Side-chain replacements in a nanobody directed at FliW

A phenylalanine on a loop of the Paenibacillus flagellar assembly factor FliW lies amid the site considered here, touched by all three CDRs of the starting nanobody (VHH). All structures and binding effects described below are computed predictions, and none has been measured.

Target sequence: MIVQSTRFGEIDVSDEQLITFEAGIFGFETNRRYALLQLDNEDPTFHVLQSLSDADLAFVIAEPFLFEPAYEFELPKAISEQLEIKNEGDTQVFGIVSVRAKDNVTMNLKAPIILNKKRNKAAQIILESTNHPIRHSLIKGGA

Starting nanobody: DVQLQASGGGSVQAGGSLRLSCVASQNLSSALALGWYRQVPGSQRERVALITLLKTTYAGSVEGRFTISRDNAKNSIYLQMNNLKPEDSAVYYCRAFWDGLYWGQGTQVTVSS

Folding the sequences together gives this model.
């Protein structure tokens, strides 16, 4: 199908790229269906969640482990059941990336996105019992 | 409105060198990825070289011959192309990824045998 994005253009996506957030993303709870985009097959560092219903709504995401190898948390049982997770290997974790002014690129490590790759179901959760920051810098001194 | 302006293409004999330049209207220091892509007629654009926050990568066909670089003070991305081959002939495009995806206009590179 063709997905419209004001930030990423017109994109041809397959059914395997369609992701459902039953509760939405915080602040955007009525937008529940997204296309998961990988803009470069040779470098999977960043992905995009593009709303299927709002061309202006998209989130840049990346796996936090690429930037913070010690990143860890316990997945709540209720979320595991909601996402129908049966095998840990079917789970993928993302943090939302914010690109702002010069040298200000951050990842939200406190509210990760959990994706069941087999079911294409996702949820954003808040890690209440950890000290993970909302604005974890991805840039060390700029370049 | 983000603008990328590519230049530096031209004609060269095999074994020669060219340097492509791409000037951005936006600060490069917050870019998530900066790259050069190329396209021959009838084919999709393909990655030539890419700088991300984590690493720099090259297409296998150009590794060791091409070097991507950036100069944040000049808001510029470069592609140094050495030991050029006829199969490197293509339209070359720069691309930048901030919170959106932005392409420069193409610059033609032609390598004669």
């Amino acid at each position: 199908m063709i997905v419209q994005s004001t930030r990423f253009g017109e994109i041809d996506v397959s059914d395997e790229q369609l992701i459902t957030f039953e509760a939405g993303i915080f602040g955007f709870e009525t937008n529940r269906r997204y296309a998961l985009l990988q803009l470069d097959n040779e470098d999977p560092t960043f992905h995009v969640l593009q709303s299927l219903s709002d061309a202006d709504l998209a989130f840049v995401i990346a796996e936090p482990f690429l930037f913070e190898p010690a990143y860890e948390f316990e997945l709540p049982k209720a979320i595991s059941e909601q996402l129908e997770i049966k095998n840990e290997g079917d789970t993928q974790v993302f943090g939302i990336v914010s690109v702002r002014a010069k040298d200000n690129v951050t990842m939200n490590l406190k509210a990760p996105i959990i994706l069941n790759k087999k079911r294409n179901k996702a949820a954003q959760i808040i890690l209440e019992s950890t000290n993970h920051p909302i604005r974890h810098s991805l840039i060390k001194g700029g370049a | 409105d983000v603008q990328l302006q590519a230049s530096g293409g031209g004609s060269v004999q095999a074994g020669g060198s060219l340097r492509l330049s791409c000037v951005a209207s936006q600060n490069l220091s917050s870019a998530l990825a900066l790259g050069w892509y190329r396209q021959v007629p009838g084919s999709q654009r393909e990655r030539v070289a890419l700088i991300t926050l984590l690493k720099t990568t090259y297409a296998g066909s150009v590794e060791g011959r091409f070097t991507i670089s950036r100069d944040n003070a000049k808001n510029s991305i470069y592609l140094q192309m050495n030991n050029l081959k006829p199969e490197d002939s293509a339209v070359y495009y720069c691309r930048a990824f901030w919170d959106g995806l932005y392409w420069g206009q193409g610059t033609q590179v032609t390598v004669s045998s």

Numbering is sequential along each chain and follows no antibody scheme. The phenylalanine is target F46, initially contacted by binder L32, L53 and F97. The site also includes other nonpolar residues, the basic R7, and acidic loop residues such as D40 and D103. Each step modifies the best design so far, called the incumbent, and is compared with it.

Step 1. Together, L54V, W98H and G100Y are predicted to impair binding. In CDR2, L54 lies against target T45, L66 and F67, whereas the shorter valine reaches only F67. In CDR3, histidine retains the tryptophan's contact with target V99, and tyrosine rests on target T6 and R7, where glycine offered little. Binder S29 and S30 also gain hydrogen bonds to the target backbone. Reduced packing at position 54 may outweigh these gains, but the replacements cannot be separated. The starting design remains the incumbent.

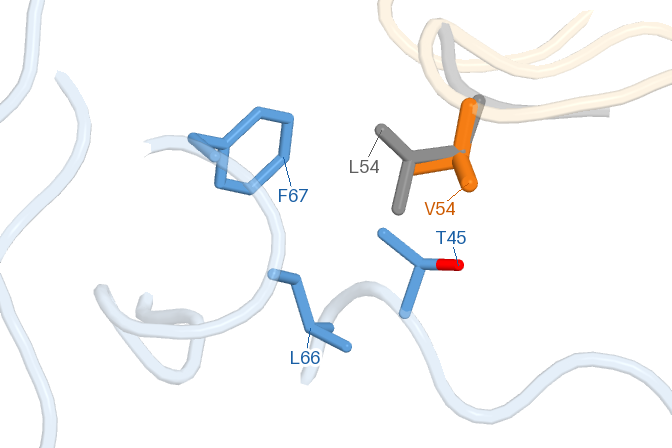
L54V beside target T45, L66 and F67, with the old side chain in gray, the new one in orange and target residues in blue. Here and below, any dashes link polar atoms that lie close in one sampled model; the text counts only contacts that most of the models share.

Step 2. The combination of T52D, K55R and G100S is predicted to improve binding. In CDR2, T52 only grazes target D43 and T45, whereas aspartate hydrogen-bonds to T45. Arginine at 55 stays peripheral, like the lysine before it. Serine at 100 adds packing against target R7, while binder F97 loses contact with target F46. The new hydrogen bond is a plausible contributor, although this step does not isolate it. All three replacements enter the incumbent.

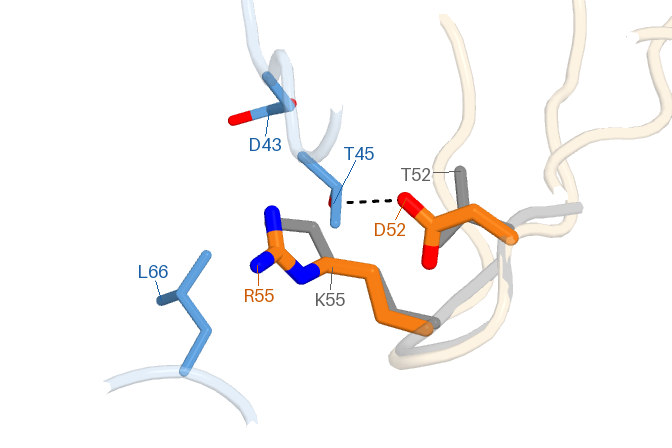
T52D and K55R with target D43, T45 and L66.

Step 3. L32F is expected to reduce affinity sharply. The CDR1 leucine sits among target F46, V97, V99 and V105, and with phenylalanine the complex cannot be modelled reliably. A rigid aromatic ring is probably too bulky for this nonpolar recess. L32 is retained.

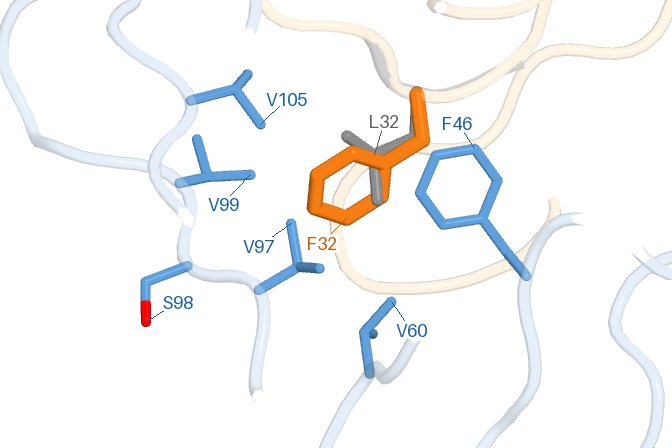
L32F among target F46, V60, V97, V99 and V105.

Step 4. The reversion D52T is predicted to be deleterious. Threonine gives up the hydrogen bond to target T45, and binder L101 loses its packing on target L39. This single change supports a contribution from D52 in step 2, presumably because its carboxylate is well placed to accept a hydrogen bond. D52 stays.

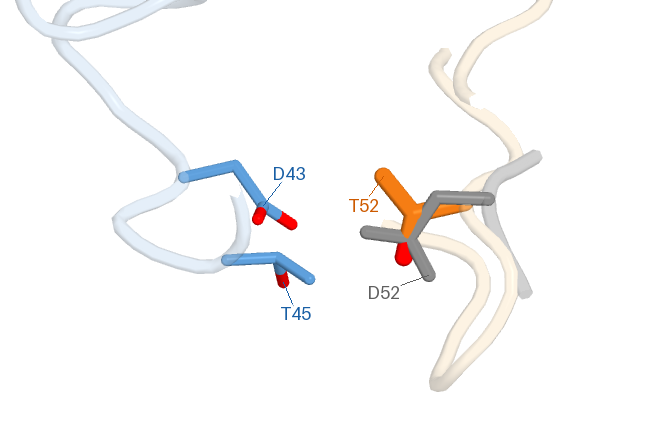
D52T next to target D43 and T45.

Step 5. For L54F, the predicted effect is strongly negative. Phenylalanine still meets the helical target residues L66 and F67 but loses T45. Valine also lost T45 in step 1, suggesting that leucine's length and shape suit the span between loop and helix. The incumbent keeps L54.

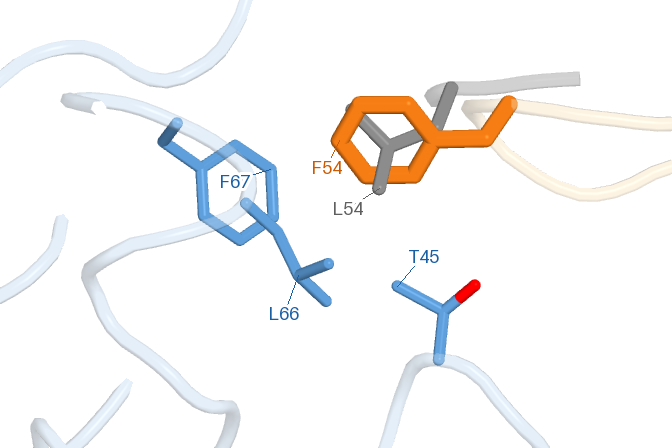
L54F with target T45, L66 and F67.

Step 6. R55H is predicted to impair binding. Arginine makes only glancing contact with target D43 and T45, and histidine only with T45, so the contacts explain little. A long, positively charged side chain may be useful near the acidic D43 even without a steady salt bridge. R55 remains.

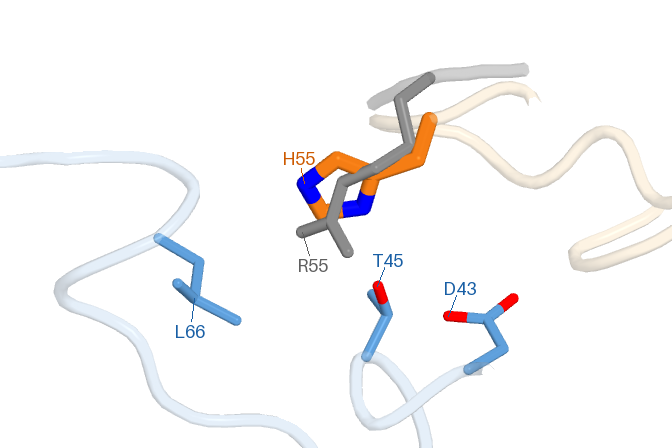
R55H near target D43, T45 and L66.

Step 7. Introducing R55L, R95S and S100R together is expected to reduce affinity. Leucine at 55 gains packing on target P44, and arginine at 100 lies against target R7 as serine did. In CDR3, serine at 95 forfeits the salt bridge from R95 to target D40, and binder L101 loses contact with target F8 and L39. The broken ion pair, the lost packing and the added positive charge beside R7 could each contribute. None of the replacements is kept.

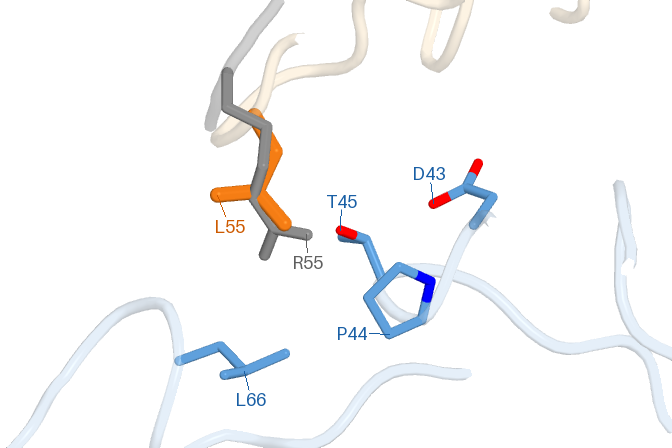
R55L with target D43, P44, T45 and L66.

Step 8. L32I is predicted to be deleterious. Isoleucine keeps target F46 and V99 but no longer reaches V97 or V105. Binder N27 and Y37 gain packing on target K102 and D40, respectively, while binder L101 loses target L39. Since the isomers are nearly equal in volume, branching close to the backbone probably fills the recess less well. Leucine stays.

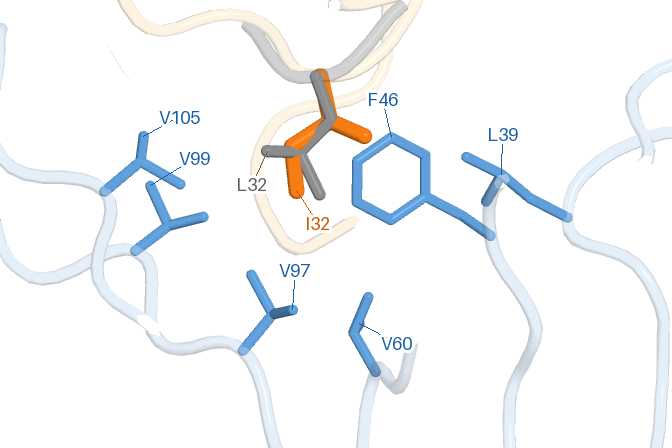
L32I among target F46, V97, V99 and V105.

Step 9. L32V is predicted to impair binding severely. Of the leucine's partners, valine retains only target F46. Binder D52 gains contact with F46, and binder L101 again loses target L39. The smaller side chain apparently leaves the recess underfilled, which, with steps 3 and 8, implies narrow limits on both size and shape. The incumbent is unchanged.

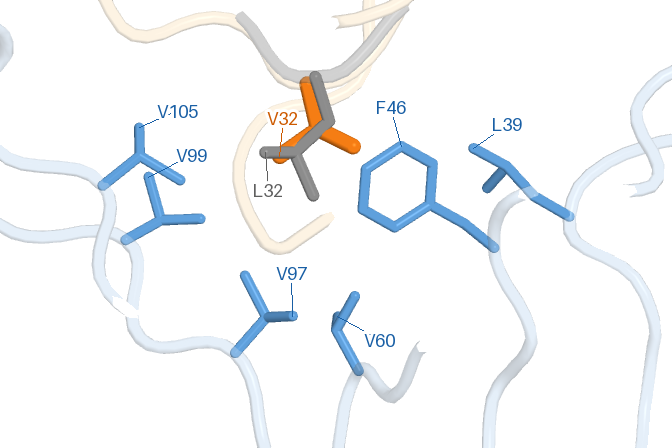
L32V among target F46, V97, V99 and V105.

Step 10. The predicted effect of A31V is positive. Neither alanine nor valine at this CDR1 position makes lasting contact with the target, although binder F97 recovers its packing on target F46. Any benefit is presumably indirect, perhaps through support of the loop carrying L32, and the contacts do not establish a mechanism. V31 joins the incumbent.

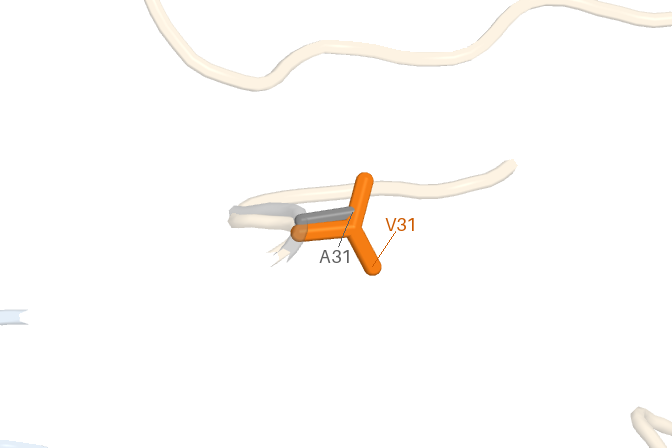
A31V, with no target residue close enough to be drawn.

Step 11. F97L is expected to enhance affinity. In CDR3, phenylalanine contacts target F8, L39, F46 and V60, whereas leucine keeps only L39 and F46. However, binder L101 regains a backbone-to-backbone hydrogen bond with target R7, and framework R47 gains packing on target D40. The smaller, more flexible side chain may let its neighbors settle more favorably, so broader contact at one position need not mean a better interface. L97 is carried forward.

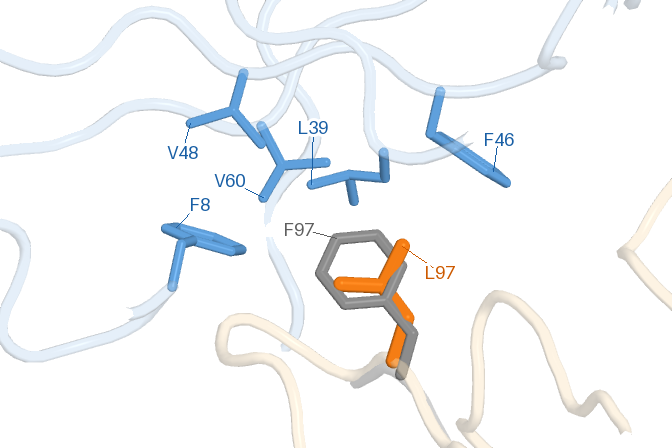
F97L with target F8, L39, F46 and V60.

Step 12. L97R is predicted to be highly deleterious. Leucine rests on target L39 and F46, and the arginine variant yields no dependable model of the complex. Burying a charge among these nonpolar side chains is the likely cost. L97 is retained.

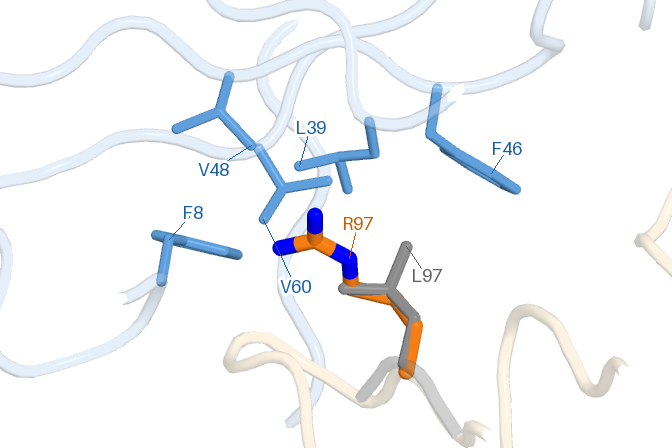
L97R, overlaid on the earlier design's pose, with target F8, L39, F46 and V60.

Step 13. L97M is predicted to be essentially neutral. Methionine preserves packing on target L39 and F46 and extends to V60. In CDR1, S29 trades its hydrogen bond to target D103 for packing, while S30 gains hydrogen bonds to the backbone of target D103 and N104. Position 97 thus appears to accept another flexible, nonpolar side chain. With no clear gain, the incumbent keeps leucine.

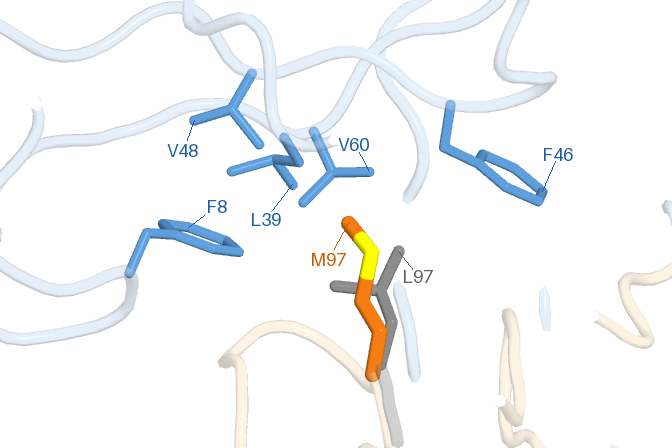
L97M with target F8, L39, F46 and V60.

Step 14. For L32Y, L54Y and W98F combined, the predicted effect is strongly negative. No trustworthy binding arrangement emerges, so new contacts cannot be assigned. The tyrosines displace the leucines that meet the target's valine cluster and its L66 and F67, and phenylalanine displaces the tryptophan on target V99. Steps 3 and 5 make the rings at 32 and 54 likely causes, while the effect of W98F is unresolved. The set is discarded.

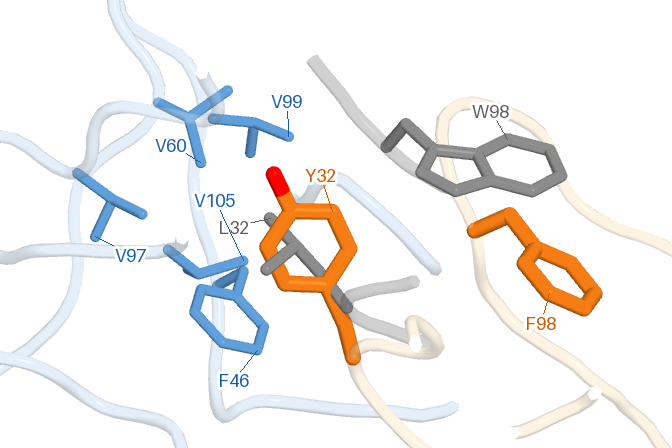
L32Y and W98F with target F46, V97, V99 and V105.

Step 15. Jointly, S30N, D52E and L97F are expected to reduce affinity greatly. Asparagine packs on target V99, which serine only brushed, and glutamate keeps the hydrogen bond to target T45 while adding one to its backbone. Phenylalanine gains target F8 and V60 but loses F46. Binder L54 also loses target T45, and the backbone bond from binder L101 to target R7 disappears. Undoing step 11 probably contributes, and the longer glutamate may displace L54, but the individual shares are unknown. The incumbent stands.

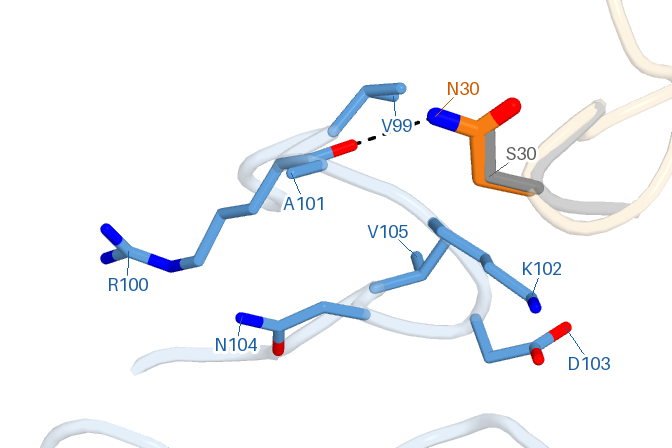
S30N beside target V99, D103, N104 and V105.

Step 16. L101F is predicted to impair binding substantially. Like leucine, this CDR3 phenylalanine packs on target F8 and L39 and keeps the backbone bond to R7. Elsewhere, binder R47 loses its salt bridge to target D40, R95 its hydrogen bond to the target L39 backbone, and L97 its contact with target F46. Binder L50 gains packing on target D43, but D52 also approaches that like charge. The larger ring seems to keep its own contacts by shifting the surrounding interface. L101 is retained.

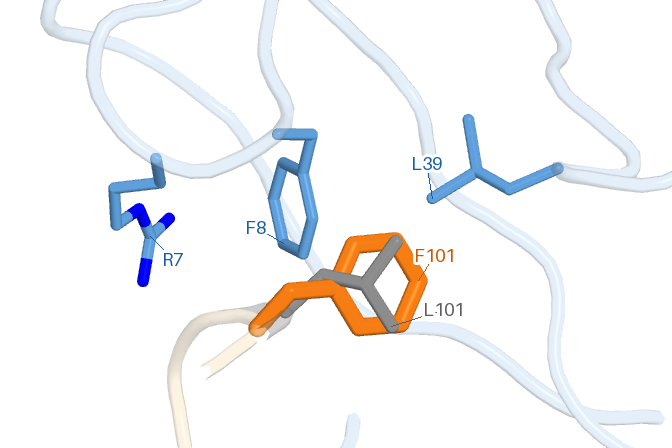
L101F with target R7, F8 and L39.

The best design overall is the incumbent established in step 11, carrying A31V, T52D, K55R, F97L and G100S. Its interface is modelled with confidence, and it is predicted to bind far better than the starting nanobody.

Final nanobody: DVQLQASGGGSVQAGGSLRLSCVASQNLSSVLALGWYRQVPGSQRERVALIDLLRTTYAGSVEGRFTISRDNAKNSIYLQMNNLKPEDSAVYYCRALWDSLYWGQGTQVTVSS

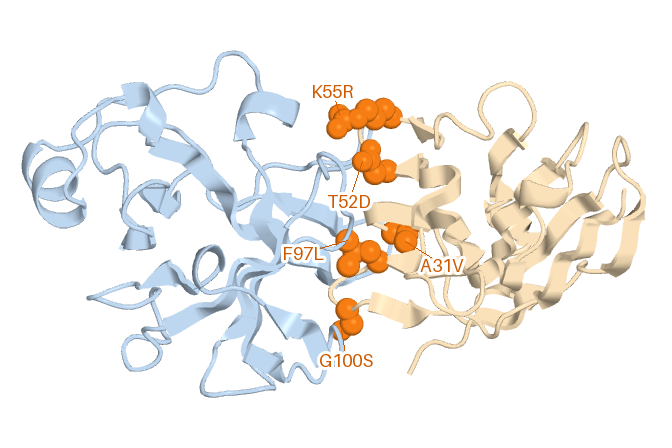
The whole final complex, with the target in pale blue, the binder in pale orange and side chains that differ from the start as orange spheres.

For this site on FliW, the predictions favor a nonpolar core built from leucines. Binder L32 fits among target F46, V97, V99 and V105, L54 spans T45, L66 and F67, and L101 covers F8 and L39. Position 97 suits leucine or methionine against target L39 and F46. Binder L53, on target F46, F67 and L138, and W98, on target V99, complete the core, although neither is tested alone.

Around this core, the predictions favor aspartate at 52 to hydrogen-bond with target T45, arginine over histidine at 55, and valine over alanine at 31. The final model also pairs binder Y37, R47 and R95 with target D40, binder S29 with target D103, and the CDR3 backbone with target R7, on which binder S100 rests. The predictions disfavor aromatic rings at 32, 54, 97 and 101, β-branched side chains at 32 and possibly 54, arginine at 97, and added contacts that come at the expense of neighboring ones.